# Fitting an antibody to a DUF3892 surface

How does a binder cover greasy side chains without stranding the charges beside them? This site, on a DUF3892 domain-containing protein from Eubacteriales, poses that problem: its helices, strands and loops place phenylalanine and isoleucine among lysines, amides and a glutamate. All structures and binding effects here are a model's predictions, not measurements.

Target: MDIREVKVNAAGEVTDVMINGNTYSMEKAVQFAKSGIIEGAKISARENGEHYISHLGDMELTQLPKFV

Starting antibody Fv: VH: QVQLVQSGGEVKKPGASVKVSCKASGYSIEDGATSWVRQAPGQGLEWMGWIIAEFGLTNYEQKFQGRVTMTTDTSTGTAYMELRSLTSDDTAVYYCARGEENPELGIINFALDVWGQGTTVTVSS VL: DIQLTQSPDSLAVSLGERATINCKSSQSLYSDYLKKSFLAWYQQKPGQPPKLLIYWGSTRASGVPDRFSGSGSGTDFTLTISSLQAEDVAVYYCQQYRSGVLTFGGGTKVDIK

Co-folded model of the target and the binder:
Amino acid sequence: MDIREVKVNAAGEVTDVMINGNTYSMEKAVQFAKSGIIEGAKISARENGEHYISHLGDMELTQLPKFV
Amino acid sequence: QVQLVQSGGEVKKPGASVKVSCKASGYSIEDGATSWVRQAPGQGLEWMGWIIAEFGLTNYEQKFQGRVTMTTDTSTGTAYMELRSLTSDDTAVYYCARGEENPELGIINFALDVWGQGTTVTVSS
Amino acid sequence: DIQLTQSPDSLAVSLGERATINCKSSQSLYSDYLKKSFLAWYQQKPGQPPKLLIYWGSTRASGVPDRFSGSGSGTDFTLTISSLQAEDVAVYYCQQYRSGVLTFGGGTKVDIK
Repeated sequence: MDIREVKVNAAGEVTDVMINGNTYSMEKAVQFAKSGIIEGAKISARENGEHYISHLGDMELTQLPKFV
Repeated sequence: QVQLVQSGGEVKKPGASVKVSCKASGYSIEDGATSWVRQAPGQGLEWMGWIIAEFGLTNYEQKFQGRVTMTTDTSTGTAYMELRSLTSDDTAVYYCARGEENPELGIINFALDVWGQGTTVTVSS
Repeated sequence: DIQLTQSPDSLAVSLGERATINCKSSQSLYSDYLKKSFLAWYQQKPGQPPKLLIYWGSTRASGVPDRFSGSGSGTDFTLTISSLQAEDVAVYYCQQYRSGVLTFGGGTKVDIK
């Protein structure tokens, strides 16, 4: 499964991802990554303990094309 | 009592399609994933694909991409696998199987903990 | 694509003796997040669906007898039956589930010697 596009908030943080033409919250994307179905996903933690996907392999998730 | 009950065996001609049903009871089909696995006579296990019913998210093995469709009807708790353009190489027992969601870890386990009884599909001219 | 190689193809073991089945993956199945491997073991008796024995490389499924254990990590995995019983005559399969693609090993037939 590949993440193709991302949605960011005003702080530049990824809030949503697009997989197979469908939009998922970061929380759901993290569930998929923890389950091992997103190739290359690296799970990181924010200061408040929330998990998020920071990278796909060597690429930061924020480098992907953006959607609204 | 968690169980998966599949539709009955079928005999098909080459070029036809088959649609196998898999009814879940004792759990919500939206919890986790449903995989389809087949086994030709005297052969090993072959994974065909899975569906995560909550999102309608599918992943098909490359060999079947383009001729398999996996769906769910959440109102009846039933998963379906349709295989098109059948040949004699598709003669097999077809299983549905559950990958359980672990709510404590927030993950879907793709190890298959509950299996249907199997549906025999025979493709002959 | 991840390849799984099981060995041996078949083995015969005396009742009460140890049976050992190996599974080798062409790529690491280790999850840094889980600290576990995406590897499962199944038992299949004639005319029956497979039954899950072990998942995450070494976690025994509910209701599976203690004589079944899984070990290994990364690429090399072992299913051990510490004291073979008559009801353990079956074909055993390993299965990987990394990246949401499921692959089964070729199977190992276990018989009583």

Numbering is sequential along each chain. Antibody residues are labelled heavy or light, and unlabelled contact partners belong to the target. Each variant is built on and compared with the reference, the best design so far.

## 1. Heavy F55D

Heavy F55, in CDR-H2, rests against target Y24, K28 and F32. The predicted verdict is improved binding, and this variant becomes the reference. The aspartate still touches K28 and F32, adding a salt bridge to K28 and a backbone hydrogen bond to Y24. Charge pairing probably repays the loss of the ring.

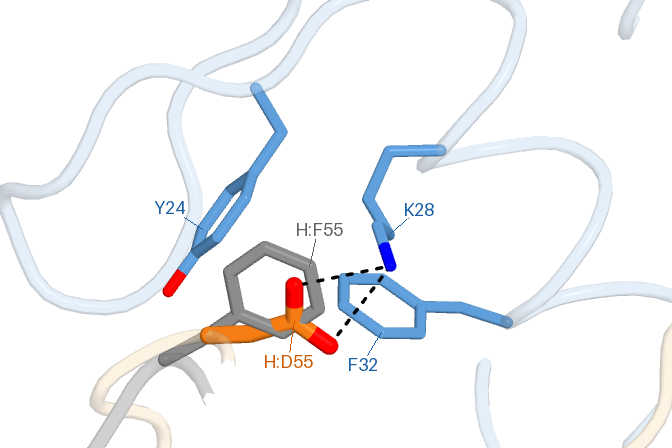
Heavy F55D beside target Y24, K28 and F32, with the old side chain gray, the new one orange and the target blue. Only one of the repeated predictions is pictured each time, with dashes for its possible hydrogen bonds; the description keeps to bonds found in a majority of the models.

## 2. Heavy G106L

Heavy G106, in CDR-H3, grazes target Q31 and K34. The edit's computed effect on binding is neutral, so the reference stays. Leucine makes a backbone hydrogen bond to Q31, but its greasy side chain seems to gain little among polar neighbours.

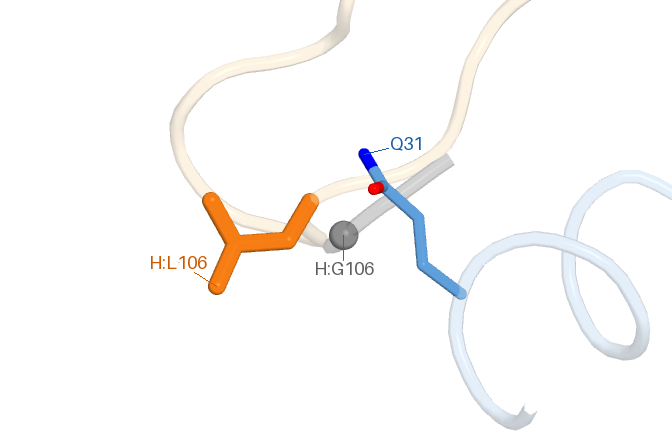
Heavy G106L beside target Q31.

## 3. Heavy T58I + G106D

Heavy T58 makes a backbone hydrogen bond to target N20, while heavy G106 skims Q31 and K34. This form is predicted to outperform the reference, and both edits carry forward. Isoleucine keeps the N20 bond, and aspartate lies against Q31 and hydrogen-bonds to it. That polar pairing may help, but neither edit is tested alone.

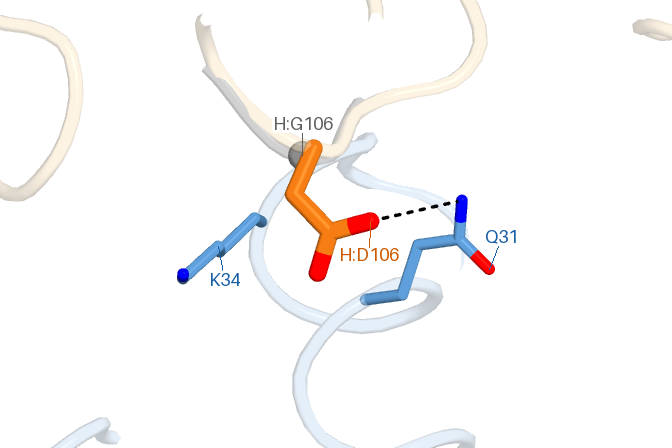
Heavy G106D beside target Q31 and K34.

## 4. Heavy G56D

Heavy G56 makes a backbone hydrogen bond to target N22. With aspartate, the modelled hold is neither tighter nor looser, and glycine stays. The bond survives, and the added carboxylate apparently finds no partner.

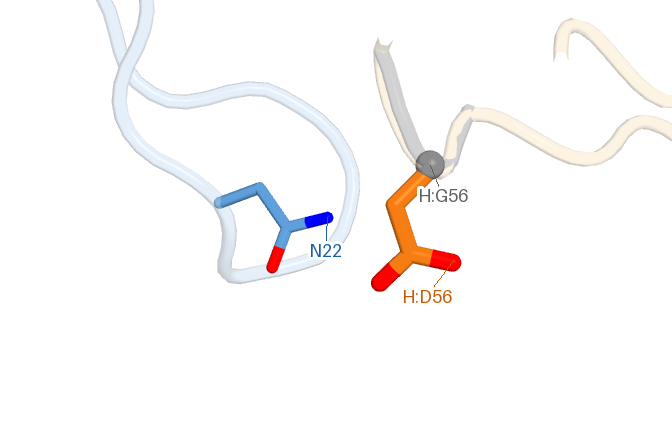
Heavy G56D beside target N22.

## 5. Light S99N

Light S99, in CDR-L3, pairs its backbone with those of target M1 and G36 and hydrogen-bonds to E39. If asparagine is introduced, binding is expected to stay about the same, so serine remains. The backbone bonds persist while the E39 bond becomes simple contact, suggesting that the hydroxyl is dispensable.

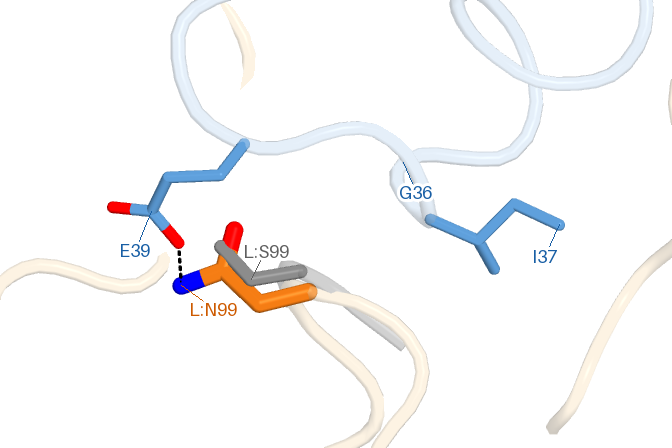
Light S99N beside target G36, I37 and E39.

## 6. Heavy E101M

Heavy E101 hydrogen-bonds to target Q31. The computed verdict is unchanged binding, and glutamate stays. Methionine only brushes Q31. The lost bond may be worth little because water competes for such polar groups.

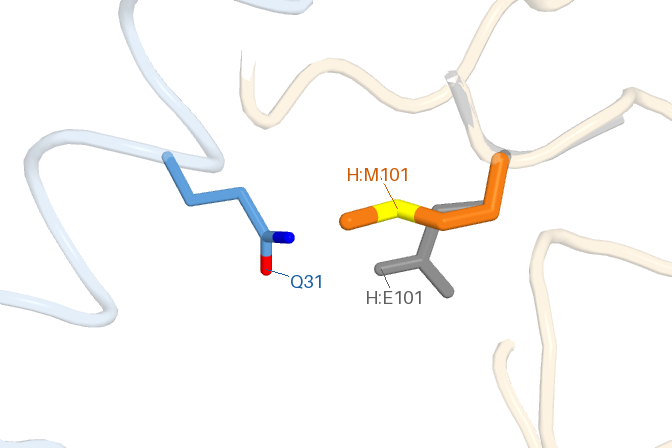
Heavy E101M beside target Q31.

## 7. Light Y97P

Light Y97 has only glancing contact with target G36. The predicted effect is positive, and proline joins the reference. It merely skims G36 and I37, but contacts shift elsewhere. Heavy I52 meets F32, heavy I107 gains contact with S35, and heavy D106 trades its Q31 hydrogen bond for a K34 salt bridge. Light Y33 loses its hydrogen bond to K34. Proline restricts the backbone, so it may act by reshaping CDR-L3 and reseating neighbouring loops.

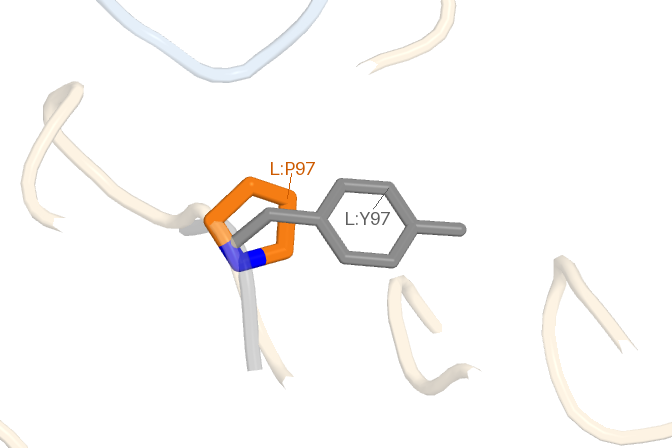
Light Y97P, with no target residue close enough to be drawn.

## 8. Heavy L57S + D106N

Heavy L57 nestles against target M1, Y24 and F32, while heavy D106 touches Q31 and pairs with K34. This form is predicted to perform worse than the reference and is dropped. Serine offers only a hydrogen bond to Y24, and asparagine keeps Q31 but loses the salt bridge. Heavy D55 also loses its Y24 bond and F32 contact, and heavy G56 its N22 bond. Poorer hydrophobic packing, lost charge or both could be responsible.

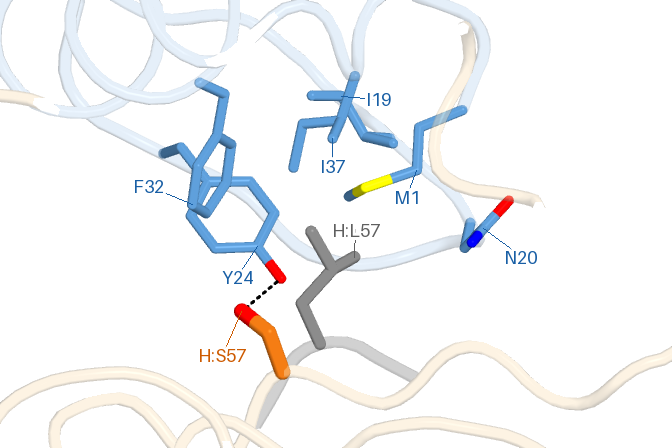
Heavy L57S amid target M1, I19, N20, Y24, F32 and I37.

## 9. Light S99A

Light S99 bonds to the backbones of target M1 and G36, and both touches and hydrogen-bonds to E39. Alanine leaves the modelled hold about the same and is not adopted. Only the E39 hydrogen bond disappears, again suggesting that the hydroxyl adds little.

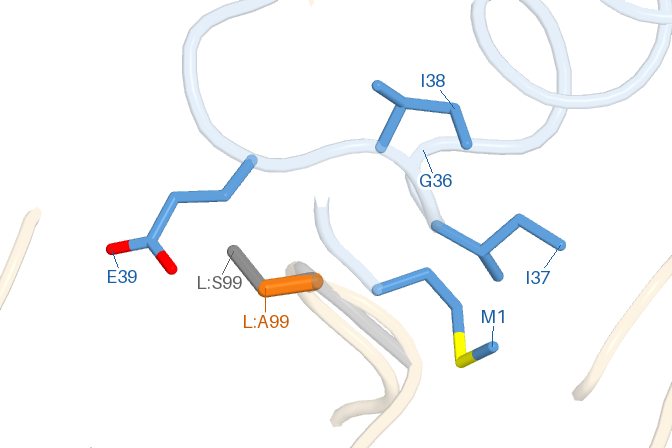
Light S99A beside target M1, G36, I37, I38 and E39.

## 10. Heavy L57I + L105P

Heavy L57 covers target M1, Y24 and F32, whereas heavy L105 just reaches K34. With both edits, binding is expected to weaken greatly, so the reference stands. Isoleucine keeps M1 and Y24 but misses F32, and proline makes no lasting contact. Heavy I52 loses F32, heavy G56 its N22 bond and heavy N59 its M1 contact. New contacts from heavy I108 to F32 and light Y33 to K34 do not compensate. Isoleucine's branching near the backbone may unseat CDR-H2, or proline may distort CDR-H3; the pair cannot be separated.

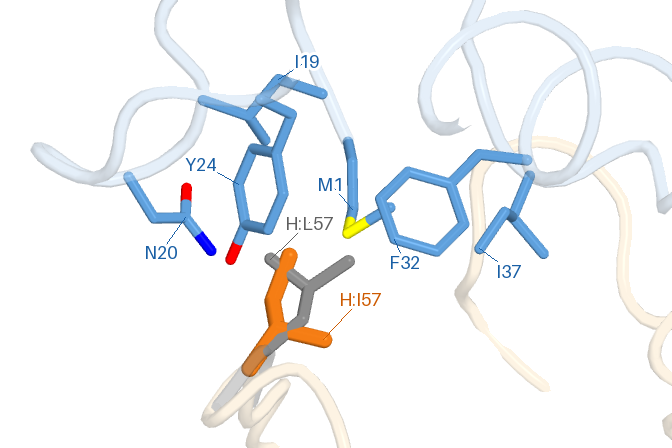
Heavy L57I amid target M1, I19, N20, Y24, F32 and I37.

## 11. Light R98N

Light R98 forms a salt bridge with target E39 in the starting design, but now only grazes G36. The predicted verdict is unchanged binding, and arginine stays. Asparagine grazes G36 too, so there is probably little to lose here.

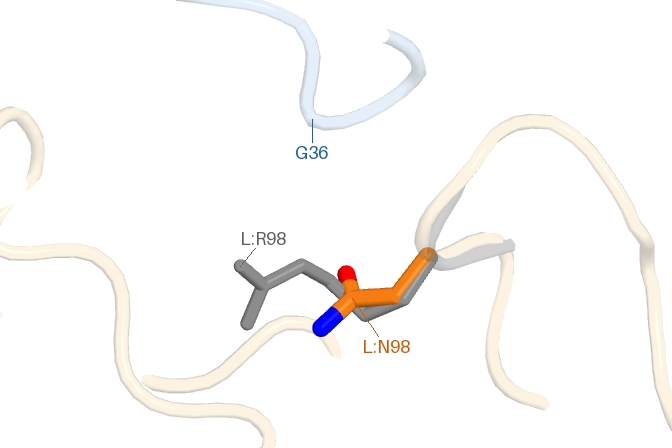
Light R98N beside target G36.

## 12. Light S99P

Light S99 has its backbone bonds to target M1 and G36 and its hydrogen bond to E39. The computed effect of proline is neutral, leaving the reference intact. Lacking both an amide hydrogen and a hydroxyl, it loses the G36 and E39 bonds, but still bonds to M1 and touches E39. Even the G36 bond appears expendable.

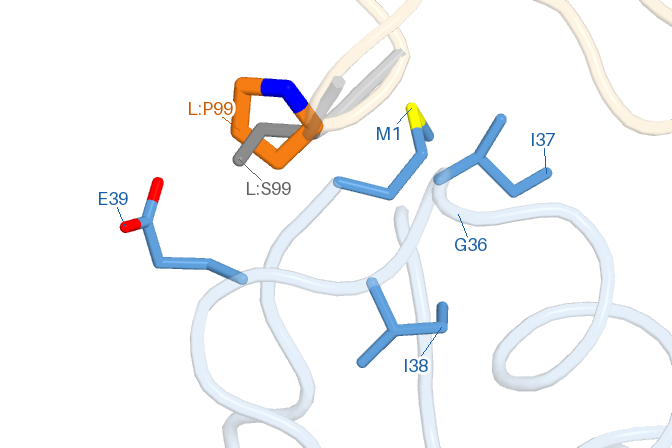
Light S99P beside target M1, G36, I37, I38 and E39.

## 13. Heavy D106N + light F38Y

Heavy D106 touches target Q31 and pairs with K34, while light F38, in CDR-L1, lies over S35 and G36. This form is predicted to be on a par with the reference and is not kept. The salt bridge goes, but tyrosine preserves the ring contacts and hydrogen-bonds to the K34 backbone. Light Y33 also regains its K34 bond. Gains may offset losses, or neither edit may matter much. That tentatively points to heavy L57S as the trouble in variant 8.

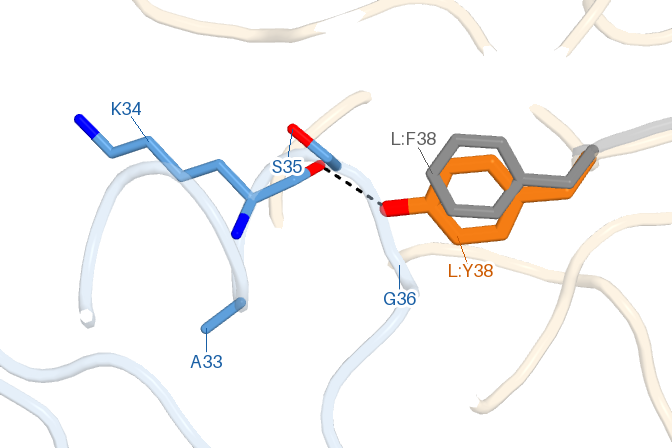
Light F38Y beside target A33, K34, S35 and G36.

## 14. Heavy G56E

Heavy G56 holds target N22 through a backbone hydrogen bond. Glutamate makes the modelled grip neither tighter nor looser, so glycine remains. The same bond persists, and the longer acid seems no more useful than aspartate.

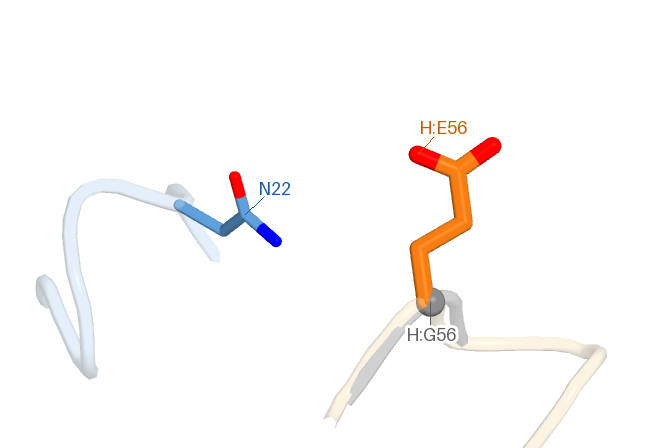
Heavy G56E beside target N22.

## 15. Light F38N

The ring of light F38 covers target S35 and G36. If asparagine replaces it, binding is expected to weaken, so phenylalanine stays. Asparagine has no stable target contact, heavy I52 loses F32, and heavy D106 swaps its K34 salt bridge for a Q31 hydrogen bond. A broad ring, which tyrosine also supplies, probably helps seat this part of the target.

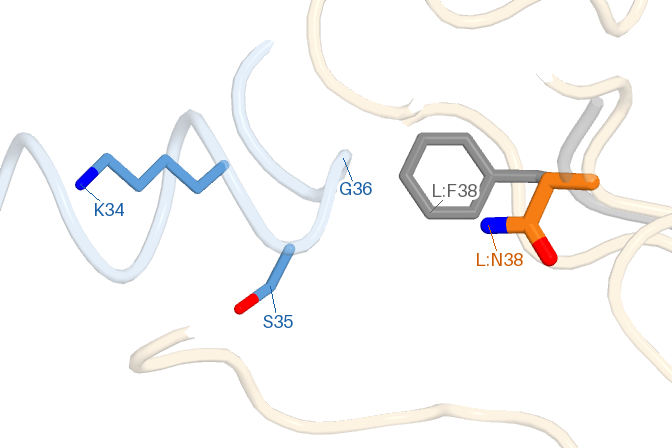
Light F38N beside target K34, S35 and G36.

## 16. Heavy I107M

Heavy I107 sits against target K34 and S35. The computed verdict is unchanged binding, and isoleucine is retained. Methionine keeps both contacts, and heavy F110 gains one with S35. Either nonpolar side chain seems adequate.

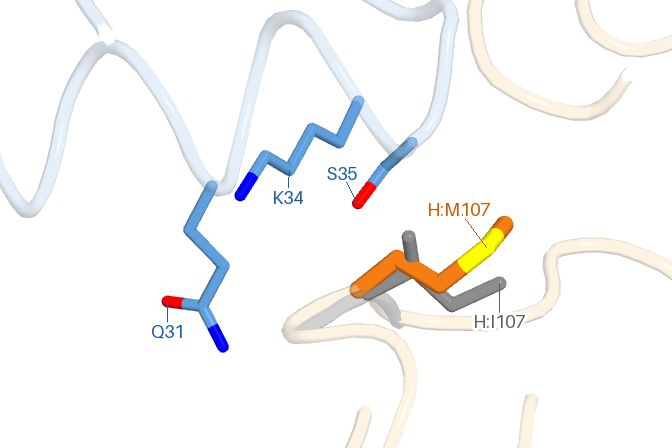
Heavy I107M beside target Q31, K34 and S35.

## What this target wants

The best design is variant 7, carrying heavy F55D + T58I + G106D and light Y97P. It is predicted to bind far better than the starting design, with a confidently modelled interface.

Final sequence: VH: QVQLVQSGGEVKKPGASVKVSCKASGYSIEDGATSWVRQAPGQGLEWMGWIIAEDGLINYEQKFQGRVTMTTDTSTGTAYMELRSLTSDDTAVYYCARGEENPELDIINFALDVWGQGTTVTVSS VL: DIQLTQSPDSLAVSLGERATINCKSSQSLYSDYLKKSFLAWYQQKPGQPPKLLIYWGSTRASGVPDRFSGSGSGTDFTLTISSLQAEDVAVYYCQQPRSGVLTFGGGTKVDIK

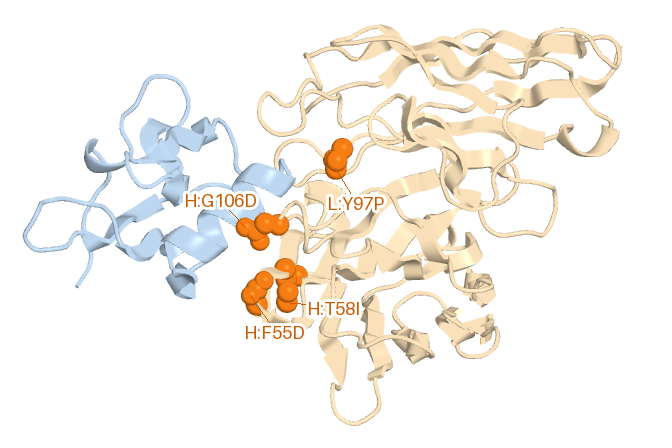
The whole final complex, target pale blue and binder pale orange, with side chains that differ from the start as orange spheres.

The predictions favor nonpolar cover for target M1, F32 and I37, bordered by acids near the lysines. Heavy W50, I52, L57 and F110 supply that cover, although only heavy L57 is varied. Aspartate suits heavy 55, facing K28. Aspartate at heavy 106 pairs with K34, but its separate benefit is unproven, as is that of heavy I58.

On the light chain, the predictions favor a ring at 38, over target S35 and G36, and proline at 97. Heavy 56, 101 and 107 and light 98 and 99 tolerate the replacements tried, without gain.

Avoid a small polar residue at light 38, and be wary of replacing heavy L57 or putting proline at heavy 105, though those two warnings rest on paired edits. Above all, the less favored variants share a loss of contact with target F32, so preserve the packing around that ring.